Substitutions in a minibinder against a CENP-V/GFA domain-containing protein

The target is a CENP-V/GFA domain-containing protein.

Target sequence: MTTGVISGRCYCGDTAYEYTGKVFLHAQCHCRECQYYSGGGPNYFMLGAQSEFRFTRGEPRDFTRPDLDQPVHRQFCPTCMTSLVTLLDNGTVVMKAGTLDDPSDYAGPQAAIYMCDTNFYQTVPDGVPTFDKLPPRG

Starting binder sequence: GRERILELLVEMARLAGEPDPEEAAEDVLEFMYRYIDDEDEIEEYLREFLALPSPEAFVALIIAVIFLGNEEFRV

In silico complex, binder last:
Amino acid sequence: MTTGVISGRCYCGDTAYEYTGKVFLHAQCHCRECQYYSGGGPNYFMLGAQSEFRFTRGEPRDFTRPDLDQPVHRQFCPTCMTSLVTLLDNGTVVMKAGTLDDPSDYAGPQAAIYMCDTNFYQTVPDGVPTFDKLPPRG
Amino acid sequence: GRERILELLVEMARLAGEPDPEEAAEDVLEFMYRYIDDEDEIEEYLREFLALPSPEAFVALIIAVIFLGNEEFRV
């Protein structure tokens, strides 16, 4: 743990959050859905527990895919459209590194996933484990 | 049991360079209990990851555990 309280916000500042728990994973995802939300880059993300996460300013707008039974909740600032977090039904919050008030709270990727969707202009730091999709289930 | 699982998880976390391997192992196990209720099922799931301890195996385990109940695998 390198910090006590992690905080982030949208580009315009109308929507902000704090996270006080342990970050379980720092990673990057190259899947097509992440590329859409990141504007062509991978999603550089941190995983945490929703119970330790709260919005401190504003109310995000929520998007769920209507064609899925258990869609993730993608939350963004309704003013400037910054994608802030993804909420999973298993109690996990996915915080996007680009929204961090202190970018160094992202400790770099421990893994890169969905490399099968990567493009020539996307990179992974040397030495980081890569996976075509998700790592094999045990 | 739980003690042996923790010992193996600590070893994997240490190999992965976690600054606090004991804490990291506890966090992984706590997260698995949120998702998998049965200790025997947890032990069986972990066997394949623990067969060849490595930094990559520990990271793969974290990702696999987080997405166990989410067939769509979205972040």

All structures and binding outcomes described here are computational predictions, and none has been measured.

(1) Valine in place of binder Ile62, with lysine in place of Glu72, is predicted to leave binding about the same. Ile62, in helix 4, rests against target Leu25, which the shorter valine only grazes. Loop residue Glu72 has little contact to lose, and lysine finds no lasting partner. The starting design remains the incumbent, the best so far, on which the next is built.

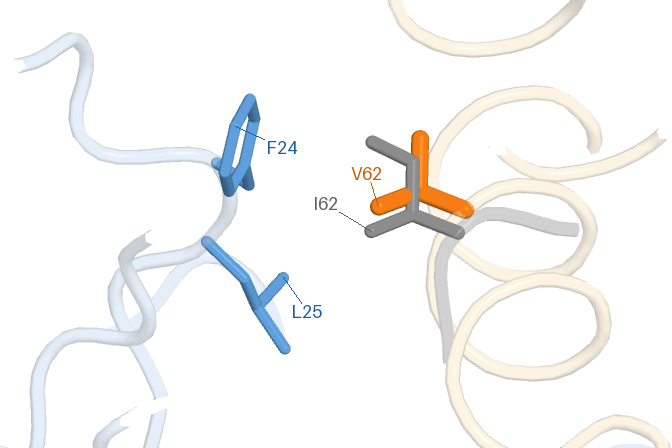
Valine (orange) in place of binder Ile62 (gray), with target Phe24 and Leu25 (blue). These views use one predicted model apiece and draw its polar contacts as dashes; the text goes by what most predictions agree on, which may be fewer bonds.

(2) A design with tyrosine in place of binder Ile63 and histidine in place of Arg74 is predicted to diminish binding. In the incumbent, Ile63 lies against target Leu25, Leu134 and Pro135, and the loop arginine meets target Glu33. The variant cannot be placed reliably on the target and is dropped. A hydroxyl may be costly in that nonpolar patch, but either substitution could be responsible.

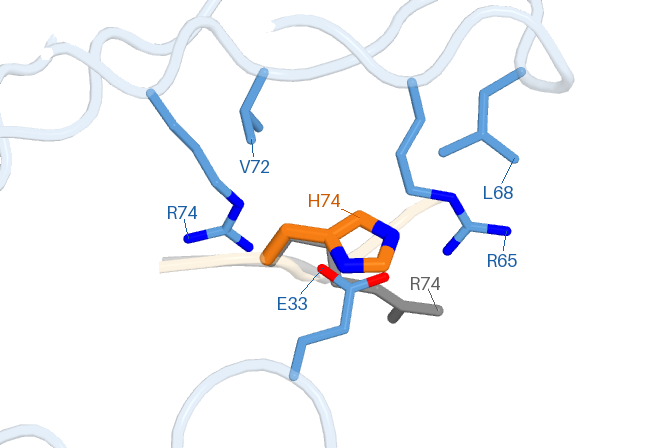
Histidine in place of binder Arg74, with target Glu33, Arg65, Leu68, Val72 and Arg74.

(3) With phenylalanine in place of binder Ile63, predicted binding is essentially unchanged. The ring keeps the contacts with target Leu25, Leu134 and Pro135 and also reaches Ile113. The patch apparently has room for a nonpolar ring without rewarding it, so the incumbent keeps isoleucine.

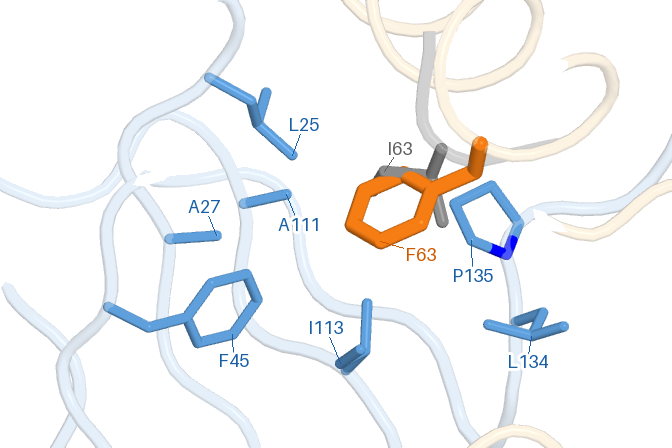
Phenylalanine in place of binder Ile63, with target residues including Leu25, Ile113, Leu134 and Pro135.

(4) Tyrosine in place of binder Arg34, together with aspartate in place of Gly69, is predicted to boost binding. Arg34, in helix 2, only brushes target Phe24 and Ala49, whereas tyrosine lies against Ala49 and Gly91 and hydrogen-bonds to the Gly91 backbone. Binder loop position 69 has no persistent target contact in either form. The contacts point to tyrosine, although the design does not separate the two effects. Both substitutions enter the incumbent.

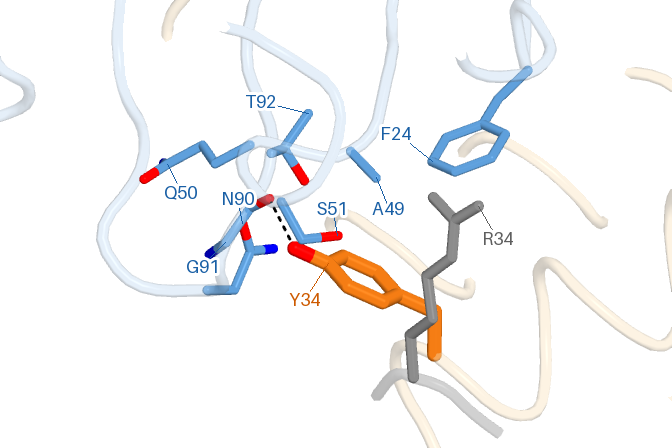
Tyrosine in place of binder Arg34, with the earlier binder overlaid on the new pose, near target Phe24, Ala49 and Gly91.

(5) Arginine in place of binder Tyr34 and histidine in place of Phe49 are predicted to diminish binding. They remove the ring that meets target Ala49 and Gly91 and put a more polar ring where helix 3 meets target Arg137. No dependable bound structure emerges, so the cost of each is unclear. The incumbent stands.

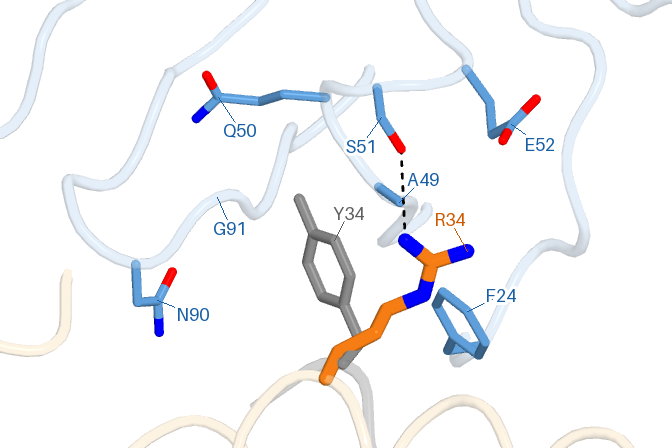
Arginine in place of binder Tyr34, with target residues including Phe24, Ala49 and Gly91.

(6) Valine in place of binder Phe73 makes little difference to predicted binding. The loop phenylalanine contacts target Ile113, Tyr114 and Leu134. With valine, binder positions 72 and 73 instead form backbone hydrogen bonds to target Tyr114, while binder Arg74 loses a salt bridge to target Glu33. Gains and losses may cancel, and valine is not kept.

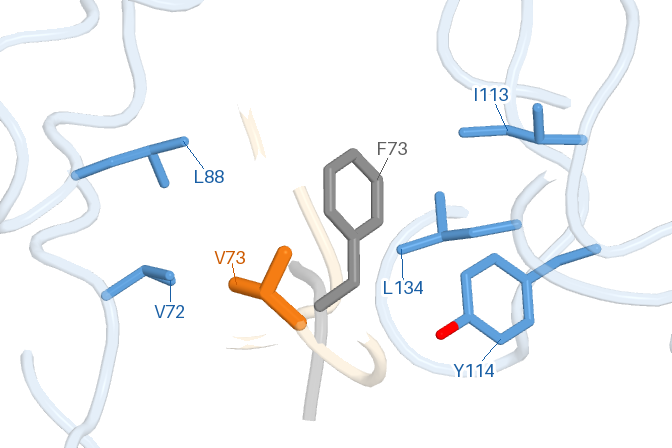
Valine in place of binder Phe73, with target Val72, Leu88, Ile113, Tyr114 and Leu134.

(7) Putting arginine in place of binder Tyr34 and phenylalanine in place of Tyr35 is predicted to diminish binding. In the incumbent, these helix 2 tyrosines hydrogen-bond to the target's Gly91 backbone and Thr92, respectively. Removing both hydroxyls and one ring plausibly loosens this region, though the variant's placement is too uncertain to confirm it. Both tyrosines stay.

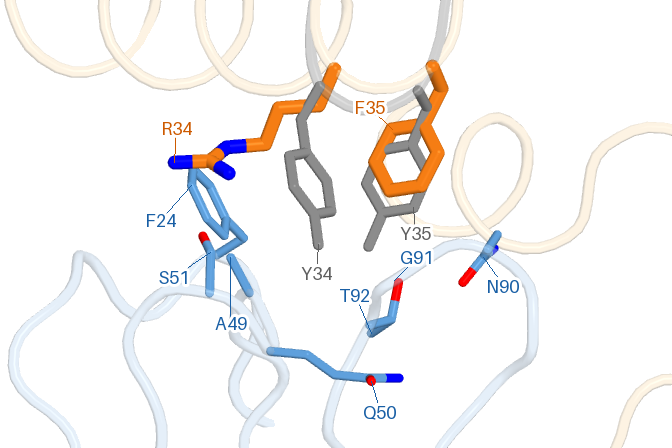
Arginine and phenylalanine in place of binder Tyr34 and Tyr35, near target Phe24, Asn90, Gly91 and Thr92.

(8) Methionine in place of binder Ile62 leaves predicted binding level with the incumbent. Isoleucine's contact with target Leu25 gives way to glancing contacts with Phe24, Leu25 and Gln110. As with valine in design 1, a looser hydrophobic fit seems tolerable here. Isoleucine is retained.

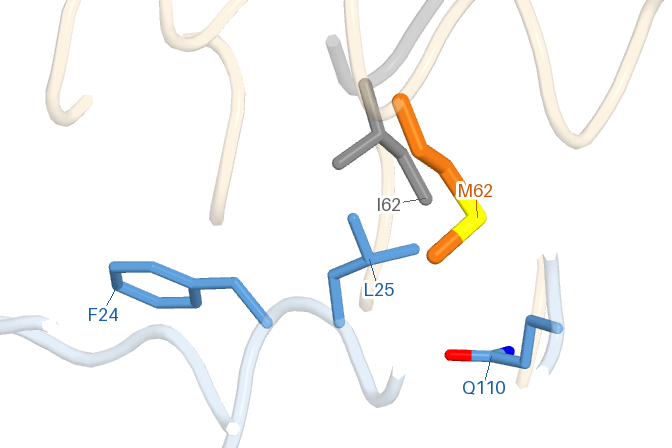
Methionine in place of binder Ile62, with target Phe24, Leu25 and Gln110.

(9) Aspartate in place of binder Glu72 is predicted to have no appreciable effect on binding. Glutamate only skims target Leu68, and the shorter acid makes no consistent contact. This loop side chain probably contributes little in this setting, and the incumbent is unchanged.

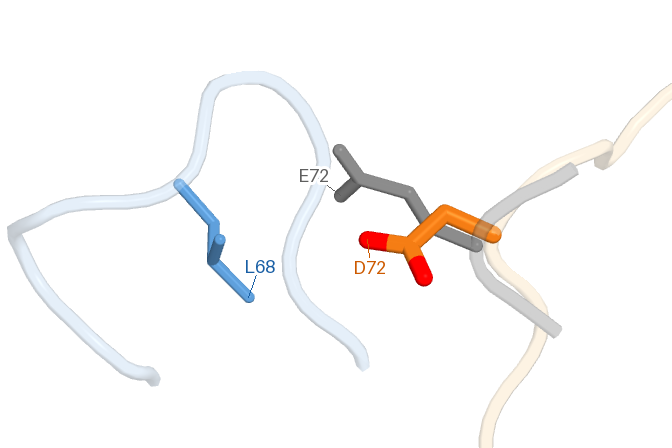
Aspartate in place of binder Glu72, with target Leu68.

(10) With alanine in place of binder Phe31 and phenylalanine in place of Tyr34, predicted binding holds steady. Both sit in helix 2. Alanine still touches target Phe24, and the new ring covers target Phe24, Ala49 and Gly91 without tyrosine's hydrogen bond. The ring may therefore matter more than the hydroxyl, unless the alanine masks a loss. Neither substitution is carried forward.

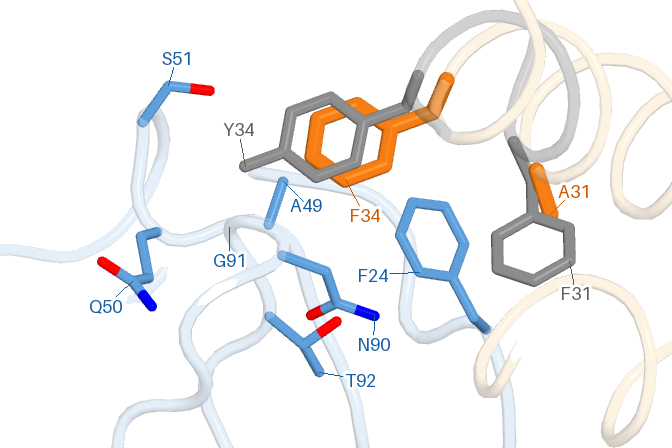
Phenylalanine in place of binder Tyr34 and alanine in place of Phe31, near target Phe24, Ala49 and Gly91.

(11) Histidine in place of binder Tyr35 is predicted to diminish binding. Tyrosine lies against target Phe24 and Asn90 and hydrogen-bonds to Thr92, while the histidine design has no trustworthy bound arrangement. This lone substitution shows that the position is sensitive, perhaps because a smaller, more polar ring cannot supply both the packing and the reach. The incumbent keeps Tyr35.

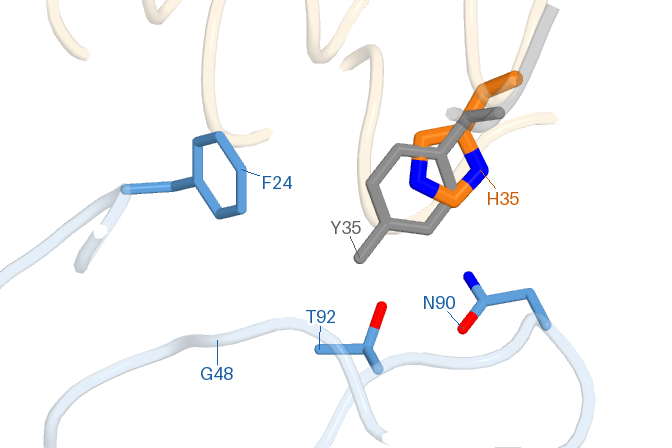
Histidine in place of binder Tyr35, with target Phe24, Gly48, Asn90 and Thr92.

(12) Isoleucine in place of binder Glu56 is predicted to be about neutral for binding. This helix 4 position trades a contact with target Pro129 for one with Phe131. A nonpolar side chain suits an aromatic neighbour, but exchanging one contact for another seems to add nothing overall. Glutamate stays.

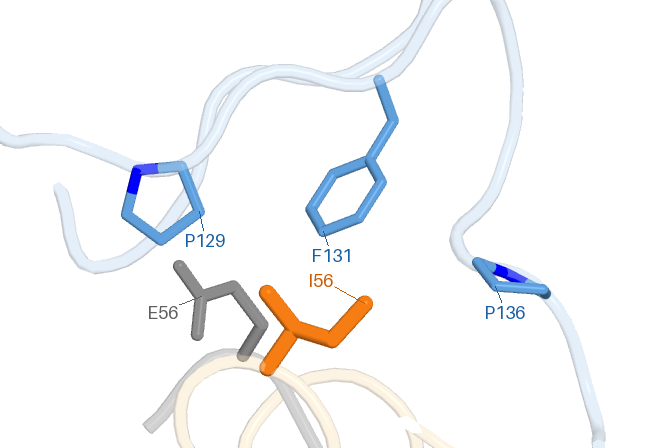
Isoleucine in place of binder Glu56, with target Pro129, Phe131 and Pro136.

(13) Methionine in place of binder Phe31 is predicted to boost binding. Both side chains lean on target Phe24, but binder Ile66 now joins in, and binder Val59 gains target Ala111 and Phe131. Binder Tyr35 loses its contact with target Asn90. Flexible methionine may let helices 2 and 4 settle against the target more closely than a rigid ring allows. This design becomes the incumbent.

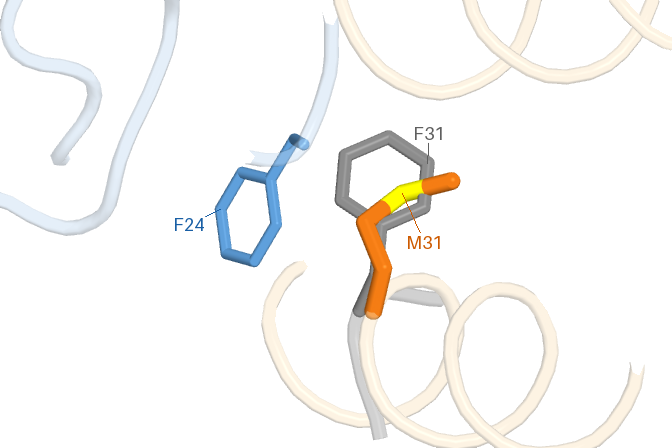
Methionine in place of binder Phe31, with target Phe24.

(14) A design with alanine in place of binder Phe73 is predicted to boost binding. The ring's contact, here with target Leu88, is replaced by a backbone hydrogen bond to target Tyr114, and binder Glu72 gains a salt bridge to target Lys133. Valine makes a backbone bond to Tyr114 in design 6 without benefit, so that bond alone is an unlikely explanation. Alanine's smaller size or the presence of binder Met31 may make the difference. Alanine is carried forward.

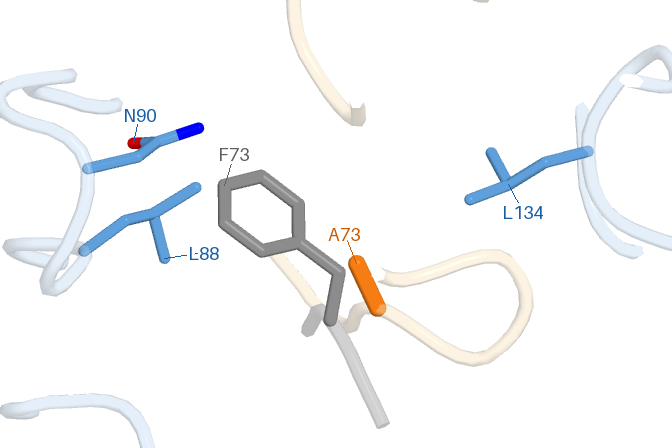
Alanine in place of binder Phe73, with target Leu88, Asn90 and Leu134.

(15) Alanine in place of binder Leu46 and proline in place of Glu71 are together predicted to boost binding. Position 46, in helix 3, has no lasting target contact, and loop position 71 only grazes target Tyr114 and Leu134 before and after. Elsewhere, binder Tyr35, Ile63 and Asn70 gain contacts with target Asn90, Phe131 and Gln70, respectively, while the bridge to target Lys133 disappears. Proline may stiffen the loop, but the substituted residues' own contacts do not explain the result. Both join the incumbent.

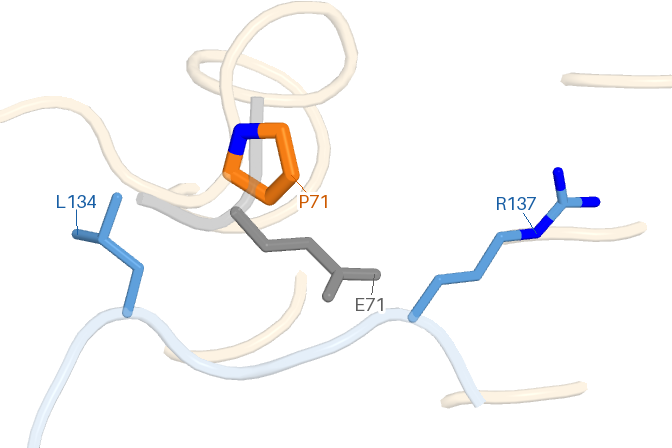
Proline in place of binder Glu71, with target Leu134 and Arg137.

(16) Tryptophan in place of binder Tyr34, with glutamine in place of Glu72, is predicted to diminish binding. Tryptophan keeps target Phe24 and Ala49 and reaches Ser51, but loses both the packing and the hydrogen bond at Gly91. Binder position 72 loses its backbone bond to target Tyr114, and binder Ile63 parts from target Phe131 and Leu134. The larger ring may shift the binder, though glutamine could also contribute. Neither is kept.

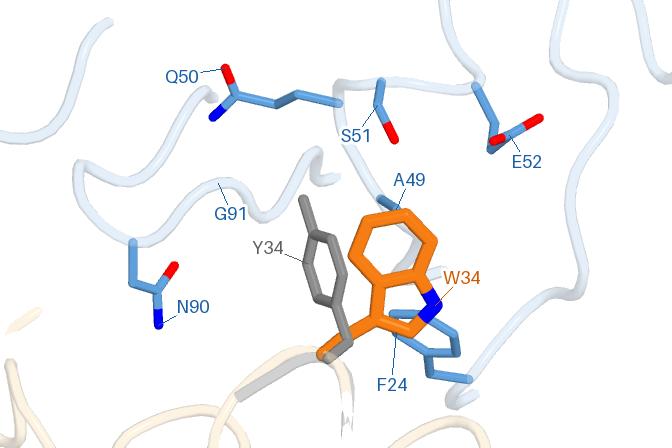
Tryptophan in place of binder Tyr34, near target Phe24, Ala49, Ser51 and Gly91.

The best overall is design 15, which has a confidently modelled interface and is predicted to bind far better than the starting binder. It carries the substitutions Met31, Tyr34, Ala46, Asp69, Pro71 and Ala73.

Final binder sequence: GRERILELLVEMARLAGEPDPEEAAEDVLEMMYYYIDDEDEIEEYAREFLALPSPEAFVALIIAVIFLDNPEARV

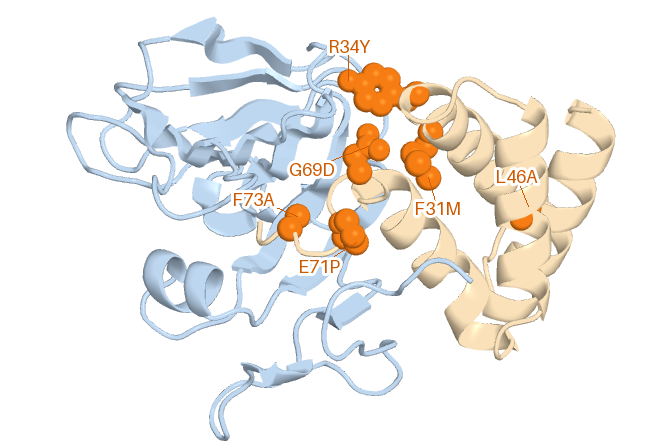
The whole final complex, with the target pale blue, the binder pale orange and side chains that differ from the start as orange spheres.

On binder helix 2, the predictions favor flexible, nonpolar methionine at 31 against target Phe24, a tyrosine-sized ring at 34 over target Ala49 and Gly91, and tyrosine at 35 reaching target Thr92. On helix 4 they favor a hydrophobic face, with binder Val59, Ile62, Ile63, Ile66 and Phe67 covering a surface that includes target Leu25, Leu47, Phe131 and Leu134. Binder positions 62 and 63 tolerate the other nonpolar side chains tried.

In the binder's terminal loop, the predictions favor alanine at 73, with the backbone bonding to target Tyr114 and binder Val75 resting on target Phe45, Leu88 and Val94. Binder Pro71 is supported only together with Ala46, and Asp69 only together with Tyr34. Binder glutamates 41, 44 and 48 pair with target Arg137 in the final model, although no design tests them.

The predictions most directly disfavor histidine at binder position 35. Arginine or tryptophan at 34, phenylalanine at 35, histidine at 49 or 74, tyrosine at 63 and glutamine at 72 also call for caution, though each diminishes predicted binding only as part of a pair whose members are not tested separately.